# A minibinder against ATP synthase subunit delta

The binder covers a surface of ATP synthase subunit delta, from Eubacteriales, that spans a group of helices and a neighbouring strand. Hydrophobic patches there lie among charged and polar side chains. The binder has 63 residues, with two helices joined by a loop. All structures and binding outcomes here come from computation, not measurement.

Target sequence: MTEQAEKFAVVLYELKVPAEQVHMMAEIFTGNPELTRVLASPVVTREKKCRILEQVLAKMEIRDEEHLFLHFLCKVCDDGCITEIDDVFQAWLRYKHQQEGVLEAELYYVTEPEEAQFNGFREFLRRTYDGKEVLLRVEPRPELLGGFVLKTGDVEYDYSLAGRMRKLRRAVVEQQA

Starting binder: MDDDDGDDGFEARLLRRVARDIERRFRAYRRVARRYPGFFDPNDPSSLERAVLLAREILRIRL

The predicted pose of the binder on its target:
Amino acid sequence: MTEQAEKFAVVLYELKVPAEQVHMMAEIFTGNPELTRVLASPVVTREKKCRILEQVLAKMEIRDEEHLFLHFLCKVCDDGCITEIDDVFQAWLRYKHQQEGVLEAELYYVTEPEEAQFNGFREFLRRTYDGKEVLLRVEPRPELLGGFVLKTGDVEYDYSLAGRMRKLRRAVVEQQA
Amino acid sequence: MDDDDGDDGFEARLLRRVARDIERRFRAYRRVARRYPGFFDPNDPSSLERAVLLAREILRIRL
Repeated sequence: MTEQAEKFAVVLYELKVPAEQVHMMAEIFTGNPELTRVLASPVVTREKKCRILEQVLAKMEIRDEEHLFLHFLCKVCDDGCITEIDDVFQAWLRYKHQQEGVLEAELYYVTEPEEAQFNGFREFLRRTYDGKEVLLRVEPRPELLGGFVLKTGDVEYDYSLAGRMRKLRRAVVEQQA
Repeated sequence: MDDDDGDDGFEARLLRRVARDIERRFRAYRRVARRYPGFFDPNDPSSLERAVLLAREILRIRL
């Protein structure tokens, strides 16, 4: 329900709920589908749903200032849209990046990156894209055989072993030119 | 007679599982913060999001 999810996403963004809190709650909903089932249940009272949400938020080490996130989640339940909460969080993330000019990128790896490597990729992207803030996600891809691939939109920066072998072949051809 | 006990018991078990999941994720976050201090810039609002993603992906791989 993309239209409803987009409307909630804009509200969530305008409430200025800390991004890390939204991300953690999204992870909790993803990892605990029974939570969504309880919150969607018509036999569970609104008061119970809100207490469940309050207790979940209270366990987080990120404060829900003025109960803004709690009230938002309770409203999603009231409108019967909690089953779309994953779509809401996805729409919120897209809206946030659009509003803030954040470059979203993915780092594919075989071996977990060291701190210096991760920072190097982030700074490379920041410089390449006019100093935009960079959100760099990481995902393992053993098929790369080694190294890394950075992907941003349609552009790929291939530092993988497979890519190095292709670049080596190309560099040999270019040196012979 | 004990219908309420079944519902309250399920909710209590759900909340305990969610709480453990939250605790596990924050432990992973703190581990990543200690392991990769350069990734957590308090003046960079996106660094925490990257830290959460890195903790999830890296720690799963480092079984």

Each round makes substitutions in the reference, the best design so far, and is compared with it.

## The second helix

Round 1 changes glutamate 57 to arginine, and the variant is predicted to bind worse. Glu57 rests against Val138 in the target's strand, whereas the variant has no reliable placement. The longer, positive side chain may be hard to accommodate there.

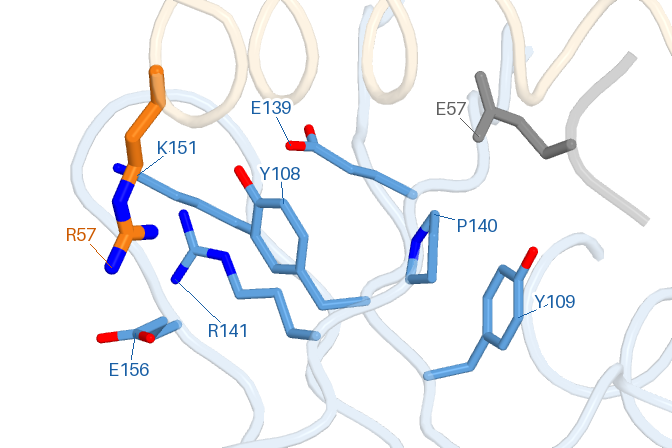
Glutamate 57 to arginine, overlaid on the earlier pose near target Glu139, Pro140 and Arg141, with the old side chain gray, the new one orange and target residues blue. In every panel, a dashed line is a polar contact in that particular model; the text follows the consensus of the predictions, so the two can differ.

Round 2 pairs arginine 50 to aspartate with arginine 56 to glutamate. Predicted binding is worse. Arg50 lies on target Leu135, close to the like-charged Arg122, and Arg56 forms a salt bridge with target Glu27. The variant's pose is uncertain. An acid facing Glu27 could be repelled, but the two effects cannot be separated.

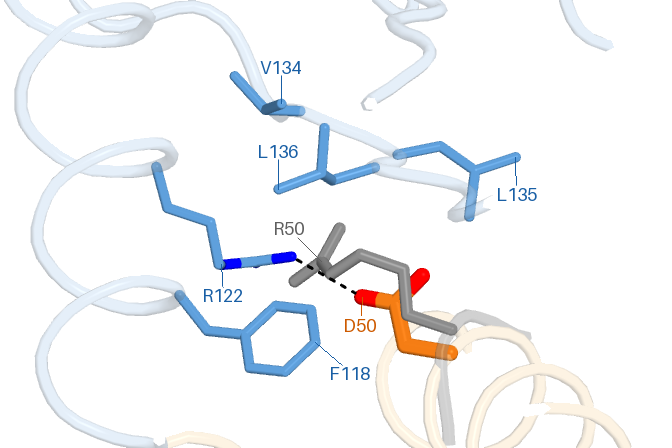
Arginine 50 to aspartate, near target Phe118, Arg122 and Leu135.

## The first helix and connecting loop

With arginine 17 to tyrosine, round 3 is predicted to bind worse. Arg17 hydrogen-bonds to target Asn32 and pairs with Glu34. No dependable pose emerges with tyrosine, which lacks the charge for that salt bridge.

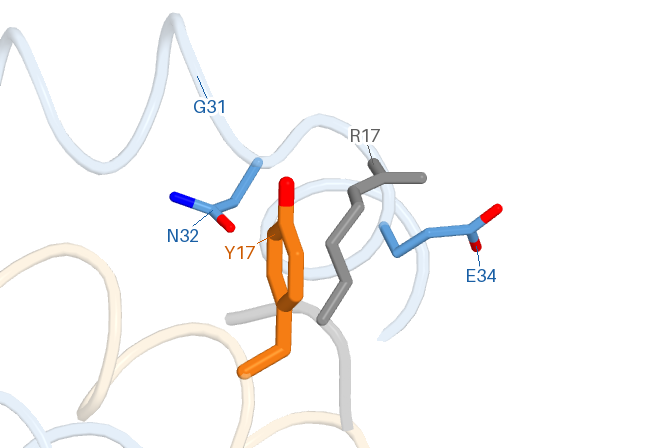
Arginine 17 to tyrosine, beside target Gly31, Asn32 and Glu34.

Leucine 15 to histidine, in round 4, also gives worse predicted binding. Leu15 sits against target Gln55, and the variant cannot be placed with confidence. A rigid ring may fit this spot poorly.

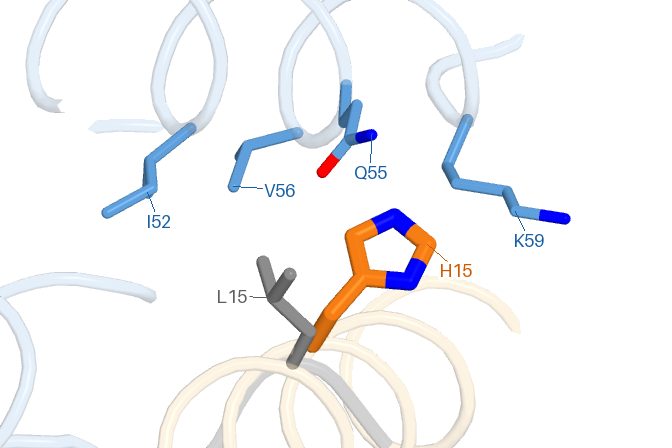
Leucine 15 to histidine, near target Ile52, Gln55, Val56 and Lys59.

Round 5 combines aspartate 21 to arginine with proline 37 to tyrosine and is predicted to bind worse. Asp21 touches target Ile28 and hydrogen-bonds to Asn32, while Pro37 rests on Glu115. The variant has no clear pose. Losing either the short hydrogen-bond acceptor or the loop-stiffening proline could be responsible.

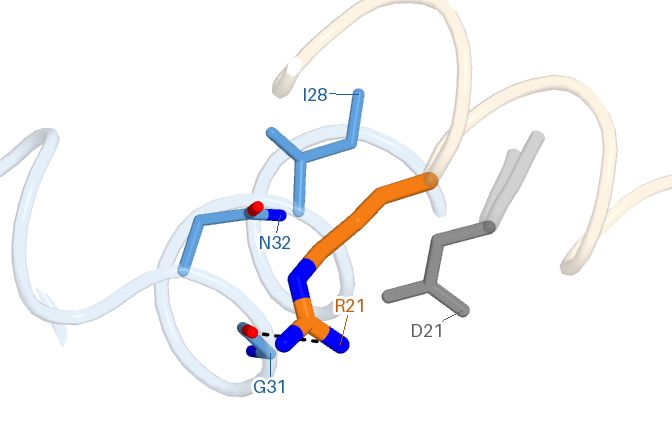
Aspartate 21 to arginine, beside target Ile28, Gly31 and Asn32.

In round 6, arginine 25 to glutamine and arginine 35 to isoleucine together make predicted binding worse. Arg25 lies against target Met24 and forms a salt bridge with Glu27, while Arg35 only grazes Glu112 and Glu115. The new pose is unreliable. Both substitutions remove positive charge near target acids, which may explain the result.

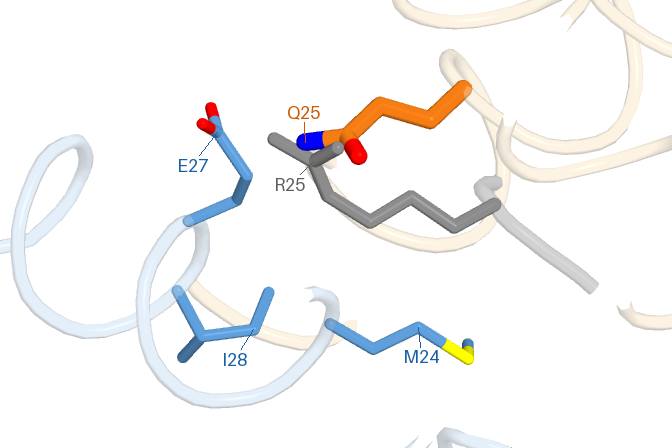
Arginine 25 to glutamine, near target Met24, Glu27 and Ile28.

## Around the target's Phe118 and strand

Round 7 changes leucine 54 to methionine, and predicted binding is about the same. Leu54 brushes target Val138, whereas methionine settles against Phe118. Either hydrophobic residue seems acceptable, and the starting design remains the reference.

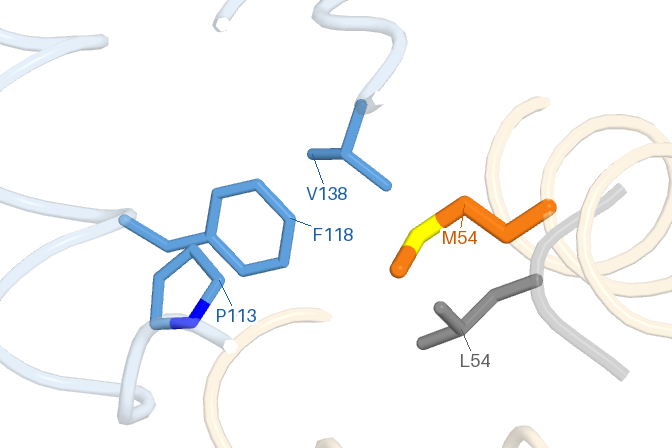
Leucine 54 to methionine, near target Pro113, Phe118 and Val138.

Round 8 changes phenylalanine 39 to leucine, and the variant is predicted to bind better. Phe39, in the loop, presses against target Glu115, Phe118 and Asn119. Leucine makes only glancing contact with Asn119 and Arg122, so these contacts do not explain the gain, though a smaller side chain may let the loop settle more easily. This design becomes the reference.

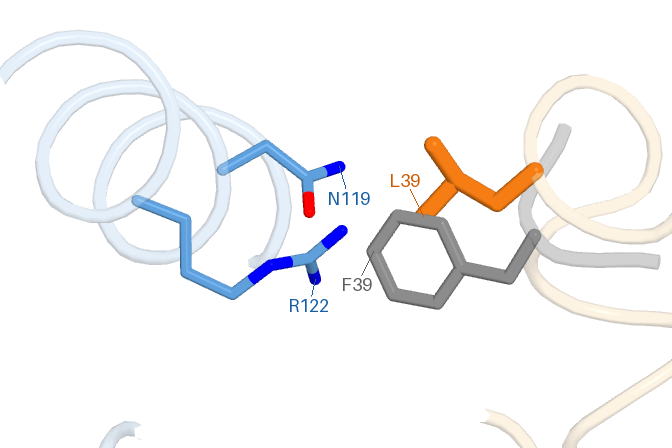
Phenylalanine 39 to leucine, with the old binder overlaid on the new pose, near target Asn119 and Arg122.

Round 9 brings glutamate 23 to aspartate and glutamate 57 to serine, and the pair is predicted to bind far better. Binder position 23 has no lasting target contact in either form. In the reference, Glu57 lies against target Leu136 and Arg137. Serine instead touches Arg137 and Val138 and hydrogen-bonds to the Val138 backbone, as a short hydroxyl side chain can at a strand's edge.

Elsewhere, binder Tyr29 gains contact with target Glu27, and binder Tyr36 hydrogen-bonds to Glu112 and the Pro113 backbone. Binder Phe10, Asp21 and Arg25 lose their packing against Glu34, Ile28 and Met24, respectively. Serine is the likelier contributor, but neither substitution is tested alone. Both join Leu39 in the new reference.

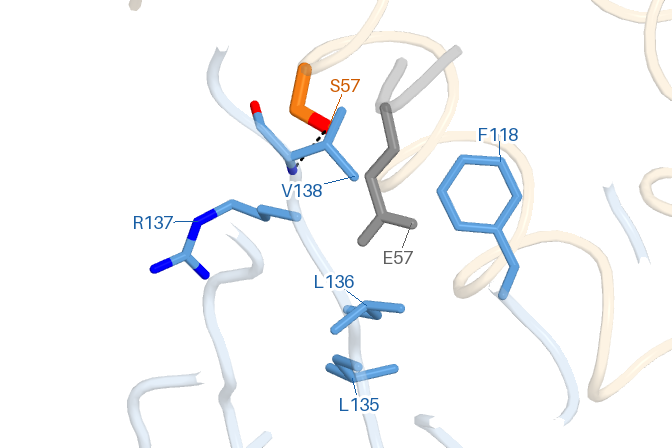
Glutamate 57 to serine, beside target Leu136, Arg137 and Val138.

## Along both binder helices

Glutamate 49 to tyrosine, in round 10, is predicted to bind far worse. Glu49 touches target Ala19, hydrogen-bonds to His23 and His97, and forms a salt bridge with Lys96, despite the nearby Glu100. Tyrosine keeps a hydrogen bond to His23 and lies against Glu20 and Met24, but gives up Lys96 and His97. The pose shifts, and binder Tyr29 loses Met24 and Glu27. The carboxylate appears to anchor the binder in a way the ring cannot.

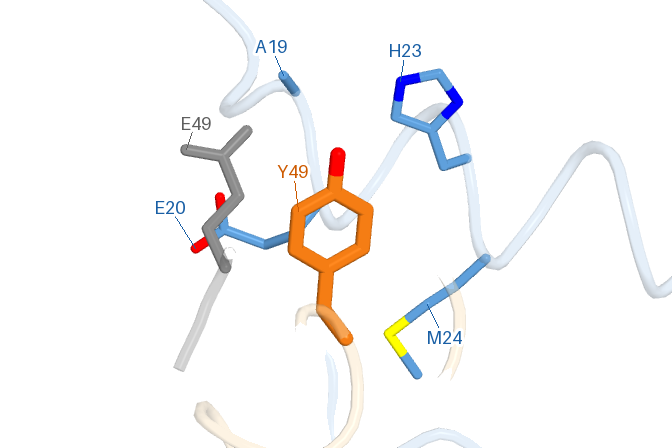
Glutamate 49 to tyrosine, with the old binder overlaid on the new pose, near target Ala19, Glu20, His23 and Met24.

Round 11, leucine 15 to threonine, leaves predicted binding essentially unchanged. Threonine keeps the contact with target Gln55 and adds a hydrogen bond to it, while binder Val52 loses touch with His23. Polarity itself seems tolerated, so shape may be histidine's difficulty in round 4. The reference keeps leucine.

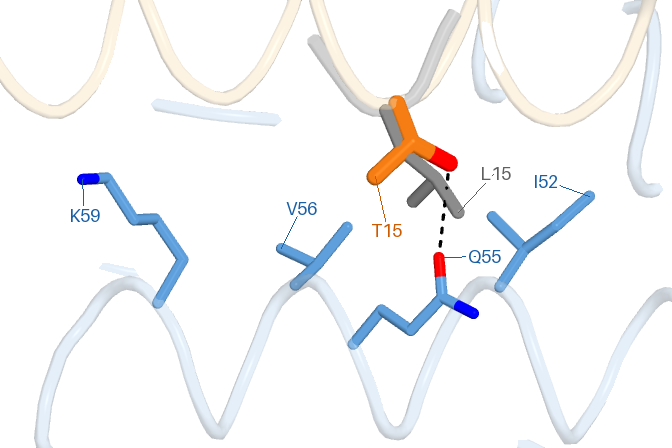
Leucine 15 to threonine, near target Ile52, Gln55, Val56 and Lys59.

Round 12 combines glutamate 49 to tyrosine with serine 57 to arginine, and predicted binding is far worse. Tyr49 rests on target His23 and Met24 without glutamate's polar bonds, and Arg57 has no stable contact to replace serine's hold on the strand. The pose again shifts. Tyr49 alone is already costly, so arginine's share is unclear.

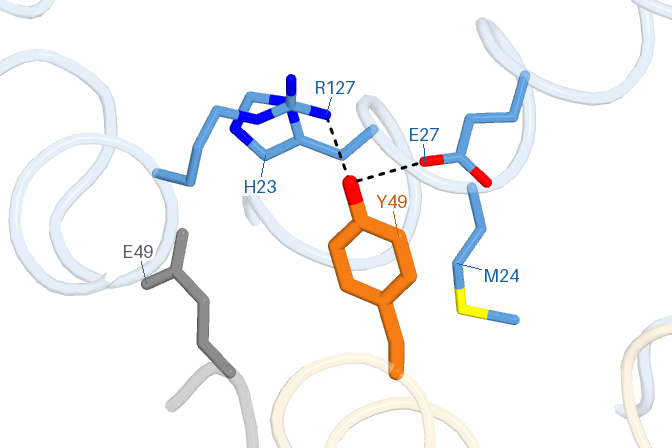
Glutamate 49 to tyrosine, with the old binder overlaid on the new pose, near target His23, Met24 and Glu27.

## The binder's tail and helix faces

Round 13 changes leucine 63 to methionine and is predicted to bind far worse. The terminal leucine sits on target Glu27 and Thr30, while methionine finds no steady partner. Binder Arg50 gains contact with Arg122, but Tyr29 loses packing on Glu27, Glu49 loses packing on Lys96, and Arg56 loses its hydrogen bond to the His23 backbone. The branched leucine may steady this region better than flexible methionine.

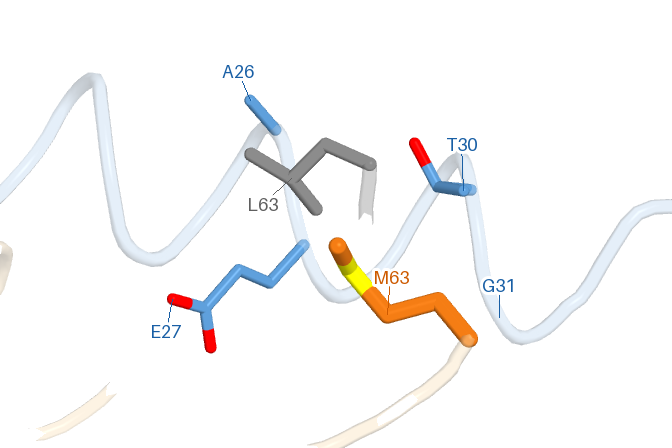
Leucine 63 to methionine, with the old binder overlaid on the new pose, near target Ala26, Glu27 and Thr30.

For serine 57 to tyrosine, in round 14, the prediction is far worse binding. Serine's fit against target Arg137 and Val138 gives way to an uncertain pose. Tyrosine also has a hydroxyl, but carries it on a bulky ring. Together with the arginine variants, this suggests that large side chains fit poorly here.

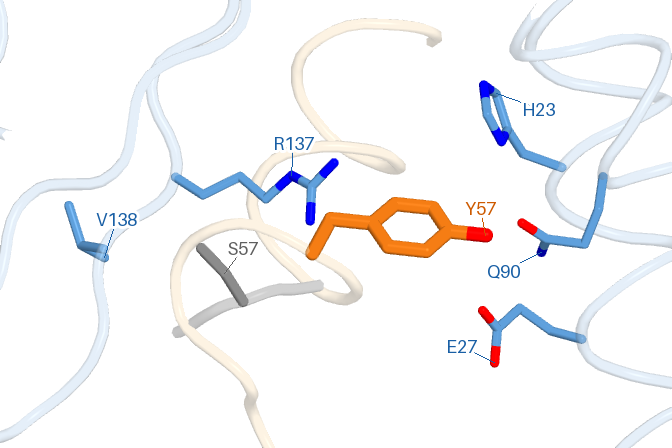
Serine 57 to tyrosine, near target His23, Glu27, Arg137 and Val138.

Phenylalanine 26 to methionine, in round 15, makes little difference to predicted binding. Phe26 lies on target Met24 and Met60, whereas methionine only skims Lys59 and Glu61. The ring's packing seems dispensable, though the reference retains it.

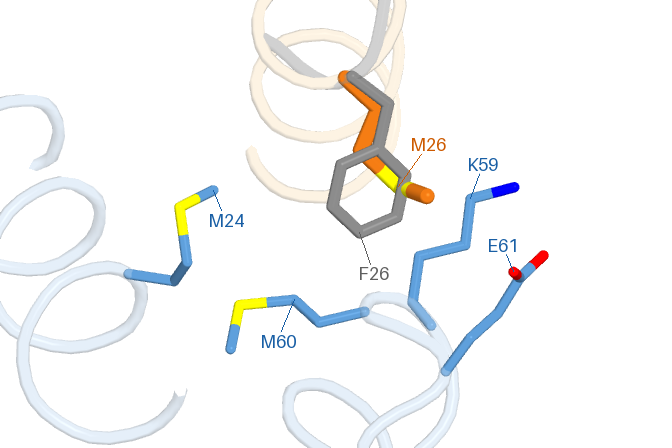
Phenylalanine 26 to methionine, near target Met24, Lys59, Met60 and Glu61.

Round 16 makes tyrosine 29 to glutamate and leucine 39 to valine, and the variant is predicted to bind far worse. Tyr29 rests on target Met24 and Glu27 and hydrogen-bonds to the latter, while glutamate holds no lasting contact. The Leu39 backbone hydrogen-bonds to target Glu115, which valine merely brushes, along with Phe118 and Asn119. Repulsion between binder Glu29 and target Glu27 is plausible, but the loop change may contribute too.

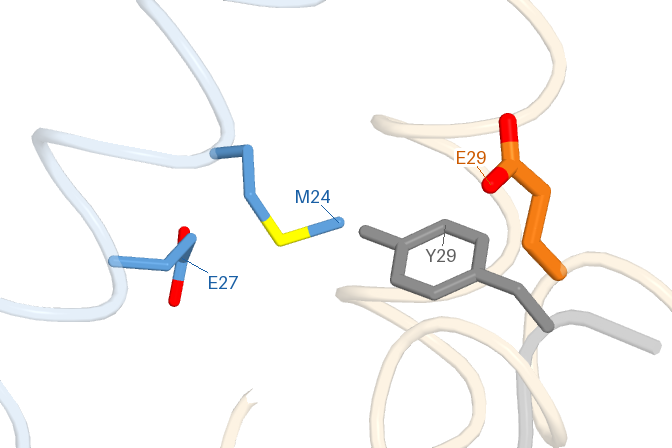
Tyrosine 29 to glutamate, beside target Met24 and Glu27.

## The whole interface

The best design comes from round 9 and carries Asp23, Leu39 and Ser57. It is predicted to bind far better than the start, with a confidently modelled interface.

Final binder: MDDDDGDDGFEARLLRRVARDIDRRFRAYRRVARRYPGLFDPNDPSSLERAVLLARSILRIRL

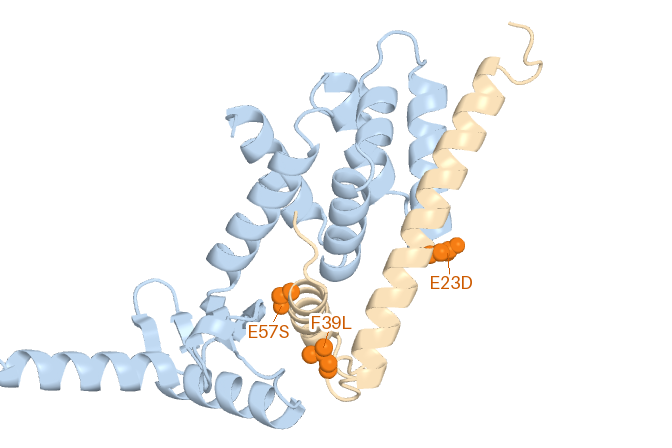
The final complex, with the target pale blue, the binder pale orange and side chains that differ from the start as orange spheres.

The predictions favor a small polar residue at binder position 57, able to bond to the target's Val138 backbone, and an acid at 49, facing His23, Lys96 and His97. They favor leucine over phenylalanine at 39 and over methionine at 63. Binder Arg17 complements target Glu34, while binder Arg25, Tyr29 and Arg56 gather around target Glu27, although the evidence for those three comes from paired substitutions.

In the model, binder Leu14, Val18 and Ile22 supply hydrophobic packing along the target's helices, and binder Tyr36 holds the region around Glu112. Binder positions 15, 26 and 54 allow some latitude. The predictions argue against large side chains at 57, tyrosine at 17 or 49, histidine at 15 and, more tentatively, acids facing the target's Glu27.